Mutating a nanobody against a Bacillus AMP-binding enzyme

Target, the AMP-binding enzyme: QIKIRGYRVELGEVSNQLLEHKNVQQAVVIDQVDSNGKKFLCAYIVVDDEKVMGSIREYLAQKLPEYMIPQYFVKLEKLPLTPNGKIDRKVLPEPKLIEDDKSLN

Starting nanobody (numbered sequentially, without an antibody scheme): DVQLVESGGGLVQAGGSLGLSCAASGTISSIYAMGWYRQAPGKQREMVATSYSDGSTNYADSAKGRFTISRDNAKNTVYLQMNSLKPEDTAVYYCNYIVSGYDSISAKYWGQGTQVTVSS

All structures and binding outcomes here were computed, and none was measured in an experiment.

1. Y32F/S106D was predicted to weaken binding sharply, leaving no reliable pose. In the starting nanobody, Y32 in CDR1 hydrogen-bonded to target Q17 and E20, while S106 in CDR3 nestled against the target helix, bonding to S15 and N16. Phenylalanine lacks the bonding hydroxyl, and aspartate probably forced a charge into a tight space.

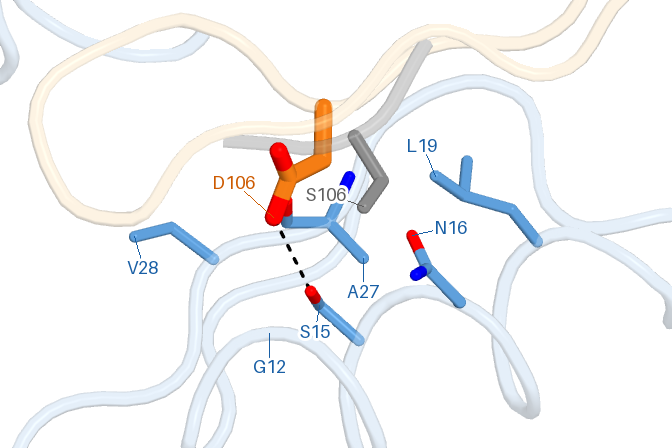
S106D near target S15, N16 and L19, with the old side chain gray, the new one orange and target residues blue. These views use one predicted model apiece and draw its polar contacts as dashes; the discussion ignores those that don't recur across predictions.

2. With D103E/S106E, predicted binding was far weaker and the pose uncertain. CDR3's D103 had rested against target K86 and I87, hydrogen-bonding to the I87 backbone. Glutamate preserved that residue's charge, so the added bulk and charge at 106 seemed the likelier problem.

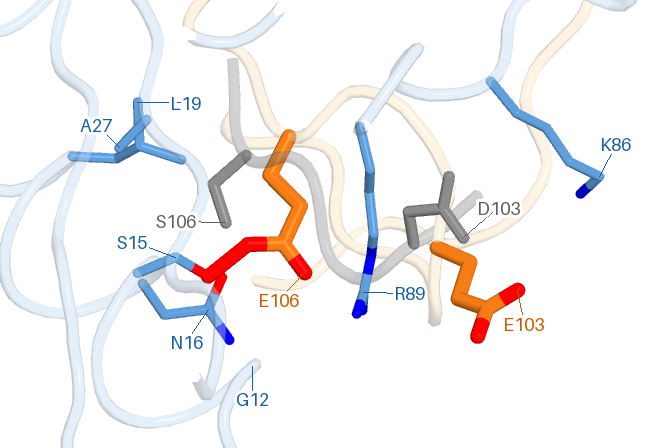
S106E and D103E with target S15, L19, K86 and R89.

3. Y32L/Y52G/D103S greatly weakened predicted binding, and no dependable complex emerged. Binder Y32 and CDR2's Y52 had both touched and hydrogen-bonded to target E20. Removing both rings while shortening residue 103 may have loosened two separate patches at once.

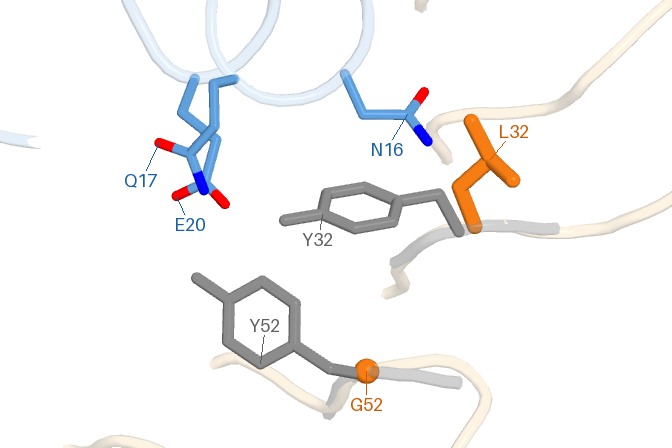
Y32L and Y52G overlaid on the earlier pose, near target N16, Q17 and E20.

4. Y32L/I98T left predicted binding about unchanged and was not kept. CDR3's I98 had leaned on target L19 and E20, whereas threonine only grazed L19. Binder L32 made no lasting contact, and Y52 left target E20. New hydrogen bonds from binder G101 and S104 to target N16 and V29 may have compensated.

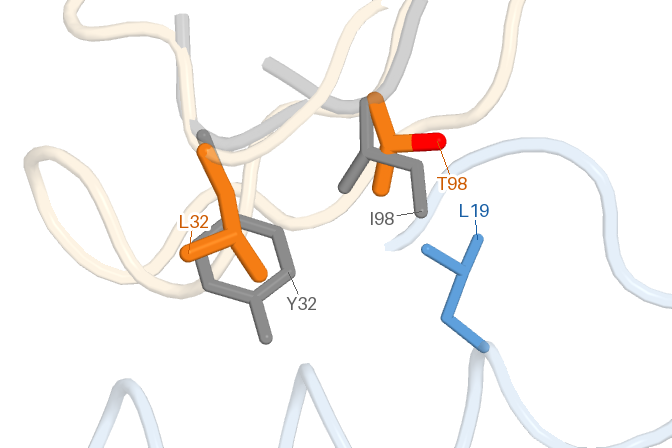
Y32L and I98T near target L19, with the old binder overlaid on the new pose.

5. For I98H/S106P, the prediction was much weaker binding with no settled pose. The backbone of binder S106 had hydrogen-bonded to that of target A27, in a strand. Proline, rigid and lacking an amide hydrogen, could disrupt such pairing, while histidine put a polar ring where isoleucine had met target L19.

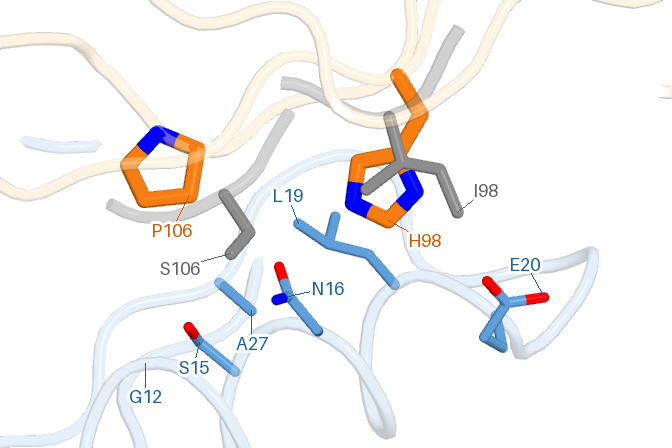
S106P and I98H with target L19, E20 and A27.

6. Y32N/D103S/A107D was predicted to weaken binding severely, and the nanobody could not be placed reliably. CDR3's A107 had only brushed target L19, Q25 and Q26. A carboxylate near that leucine may have been costly, though the mutations at 32 and 103 also put existing contacts at risk.

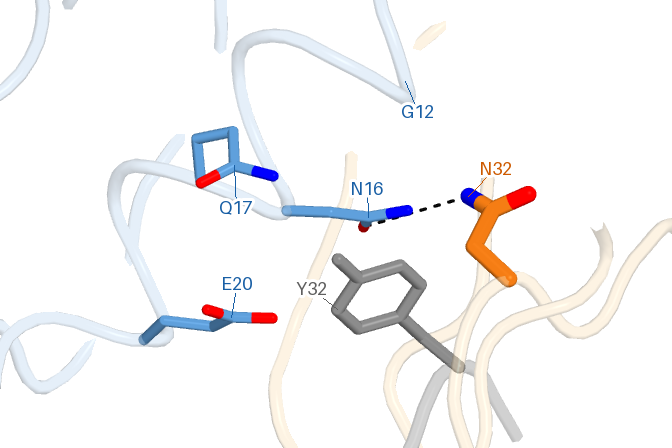
Y32N beside target N16, Q17 and E20.

7. Y52K/K108Y gave far weaker predicted binding and no trustworthy pose. CDR3's K108 had donated hydrogen bonds to the backbone of target L19, H21, K22 and V24, where the helix ends. Lysine's ammonium group suits such a cluster of carbonyls, and tyrosine probably could not replace it. The binder also gave up the Y52 ring against target E20.

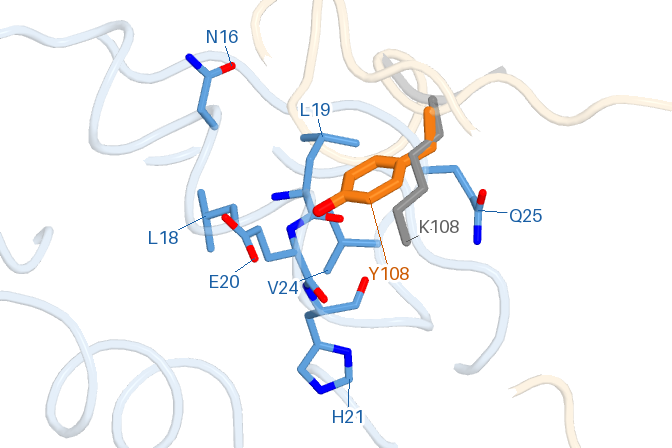
K108Y overlaid on the earlier pose, near target L19, H21 and V24.

8. After S104N/S106I/K108Y, predicted binding fell steeply and the pose was unresolved. CDR3's S104 had touched target L11, but the stronger suspects were a branched side chain crowding position 106 and the loss of the lysine's hydrogen bonds.

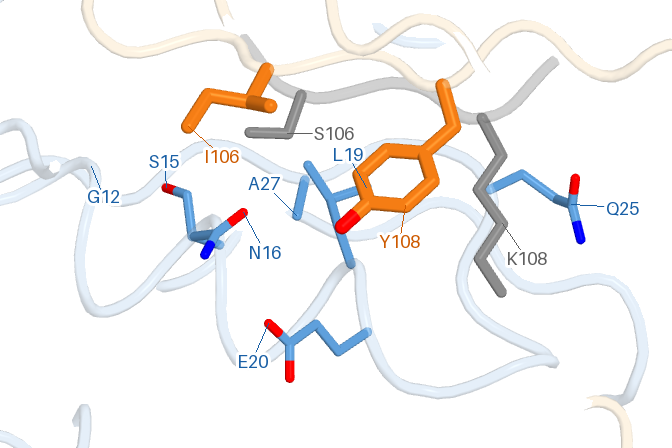
S106I and K108Y with target S15, L19 and Q25.

9. Y32K/Y102F/S104F made little difference to predicted binding, so the starting nanobody remained the working design. Binder K32 formed a salt bridge with target E20, while in CDR3, F102 added contact with target G85 and F104 with target G12. These gains were perhaps offset as binder Y52 let go of target E20, and framework Q44 of target K22.

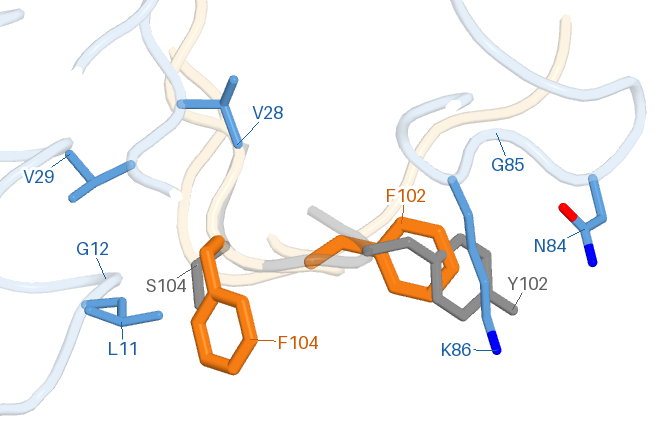
S104F and Y102F near target L11, G12, G85 and K86.

10. Y52F/S106A was predicted to strengthen binding and became the working design. Both mutations removed a hydroxyl and its hydrogen bonds. Binder F52 still lay against target E20, and A106 still fitted against target S15 and L19, keeping its backbone bond to A27. Binder S104 gained a bond to the target V29 backbone. The lost hydrogen bonds may not have repaid the cost of stripping water from the hydroxyls, though neither mutation was tested alone.

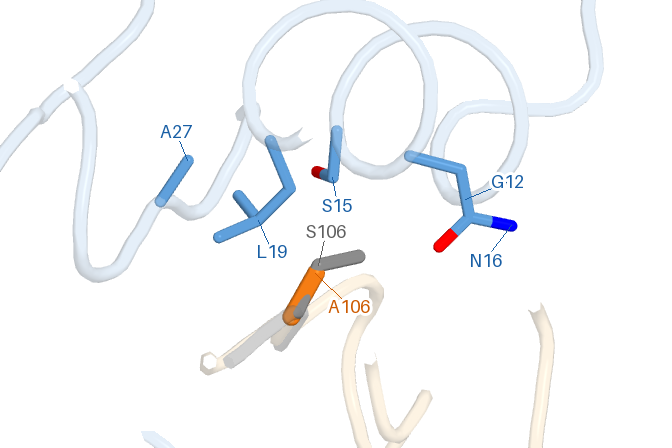
S106A among target S15, N16, L19 and A27.

11. F52Y/S104G weakened predicted binding. Binder Y52 regained its hydrogen bond to target E20, but G104 lost the side-chain contacts with target L11 and V29, keeping only a backbone bond to S15. Binder Y102 and D103 also slipped off target K86, suggesting that glycine loosened the loop.

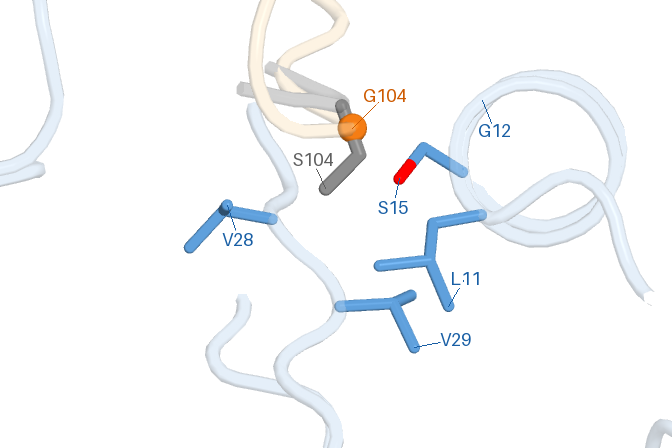
S104G near target L11, S15 and V29.

12. The I98R/Y102N/I105F variant was predicted to bind more weakly. Binder R98 traded nonpolar contact for a salt bridge with target E20, N102 lost touch with target K86, and CDR3's F105 shifted from target V28 and K86 toward L79 and L81. Binder Y32 also lost its hydrogen bonds to the helix. The new charge pair apparently could not cover these losses.

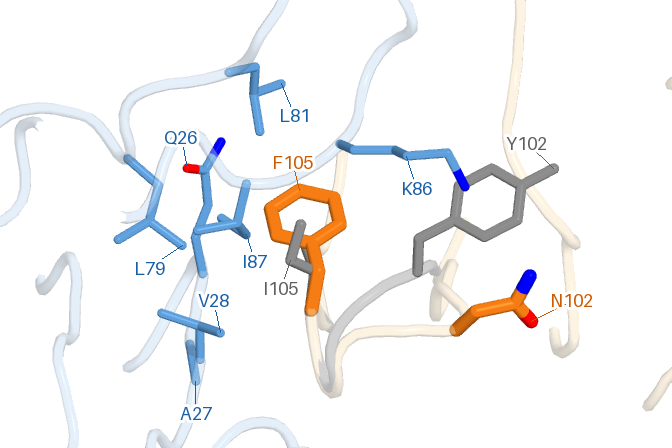
I105F and Y102N with target V28, L79, L81 and K86.

13. S100N/A107I strengthened predicted binding and was carried forward. In CDR3, N100 hydrogen-bonded to target N16 as serine had, and I107 settled against target Q26, which alanine had hardly reached. That fuller contact was a plausible source of the gain, which came despite binder Y32 losing its bond to target Q17, but the two mutations were not separated.

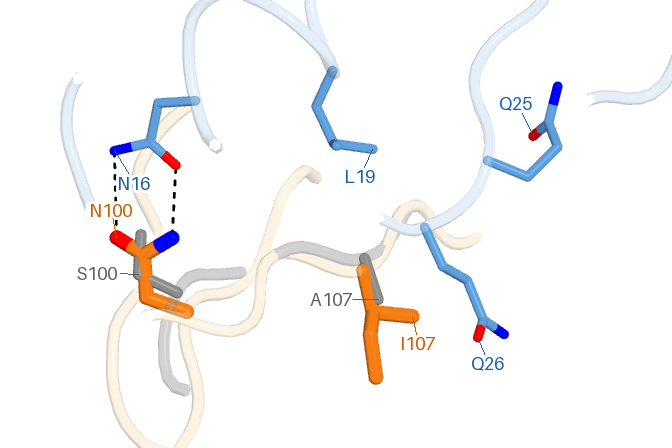
A107I and S100N near target N16, Q25 and Q26.

14. Y32W/S104G/I105L was predicted to weaken binding greatly. Binder W32 stayed against the helix but lost the hydrogen bond to target E20. Glycine gave up contact with target L11 and a bond to the G12 backbone, while leucine exchanged target K86 for L81. As in variant 11, a more flexible CDR3 may have contributed.

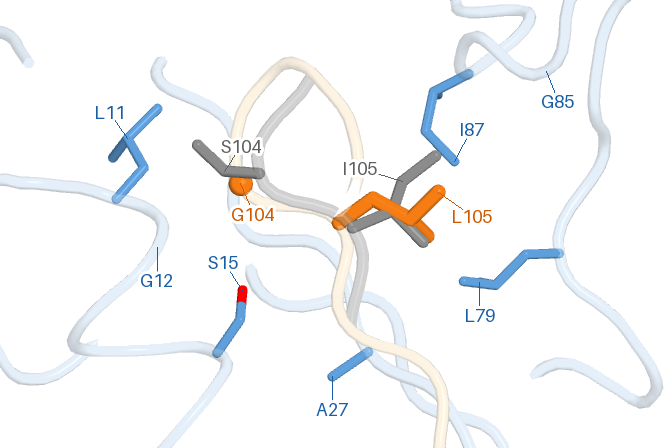
I105L and S104G with target L11, G12, S15 and I87.

15. With Y32F/Y102R/I107S, predicted binding dropped far below that of the working design. Binder F32 lost the bond to target E20, and S104 left target L11. Binder R102 bonded to the target N84 backbone but brought its positive charge close to target K86. That repulsion and the lost contacts may have outweighed the new bonds, including one from binder S107 to target Q26.

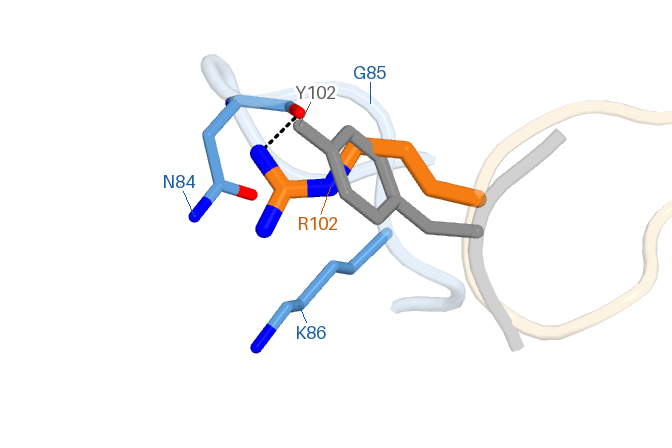
Y102R beside target N84, G85 and K86.

16. Y102G/K108A weakened predicted binding drastically and left no credible pose. Glycine removed the ring lying on target G85 and K86, and alanine could not reach the carbonyls of target L19, H21 and V24. Every variant that replaced binder K108 fared this way, although each carried other mutations too.

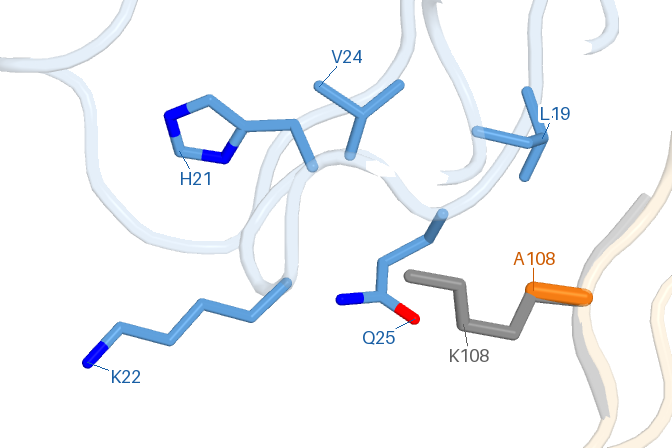
K108A overlaid on the earlier pose, near target L19, H21 and V24.

17. S30N/D103E/I105V was predicted to strengthen binding and was kept. Position 30 in CDR1 had no stable target contact before or after. Binder E103 only skimmed target I87 and R89, losing aspartate's hydrogen bond, and V105 kept target V28 while releasing K86 and I87. The contacts did not explain the gain.

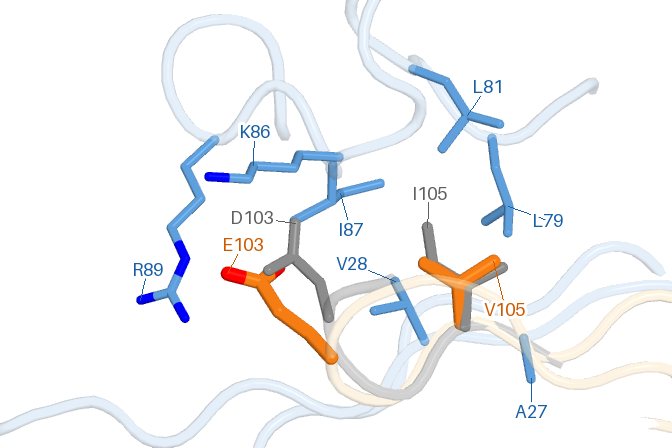
I105V and D103E with target V28, K86, I87 and R89.

Variant 17 was the best overall. It carried S30N/Y52F/S100N/D103E/I105V/S106A/A107I, had a confidently modelled interface, and was predicted to bind far more strongly than the starting nanobody.

Final sequence: DVQLVESGGGLVQAGGSLGLSCAASGTISNIYAMGWYRQAPGKQREMVATSFSDGSTNYADSAKGRFTISRDNAKNTVYLQMNSLKPEDTAVYYCNYIVNGYESVAIKYWGQGTQVTVSS

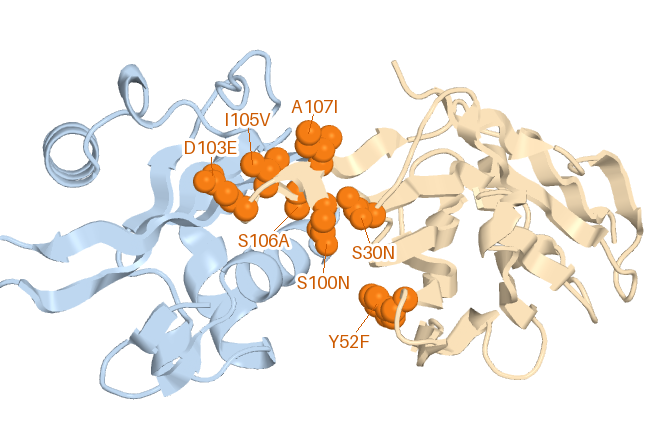
The final complex, with the target pale blue, the binder pale orange and the mutated side chains as orange spheres.

Against this target, the predictions favored a CDR3 that paired through its backbone at 106 and 108 with target A27 and Q25 while covering L19 on the neighboring helix. That meant a tiny, uncharged residue at 106 and lysine at 108 for the carbonyls at the helix end. Aliphatic residues suited 98, 105 and 107, facing target L19, V28 and Q26 respectively. A small polar residue at 100 met target N16, an aromatic ring at 102 covered target G85 and K86, and serine at 104 reached target L11, with phenylalanine also tolerated. Binder Y32 and F52 flanked target E20, though 32 was sometimes replaceable, and framework Y37, Q44, R45 and W110 added contacts with target K22 or Q25.

The predictions disfavored variants with charge, bulk or proline at 106, a replacement for K108, glycine at 104, or a nonaromatic residue at 102. Because mutations always came in groups, these preferences remain inferences from recurring patterns.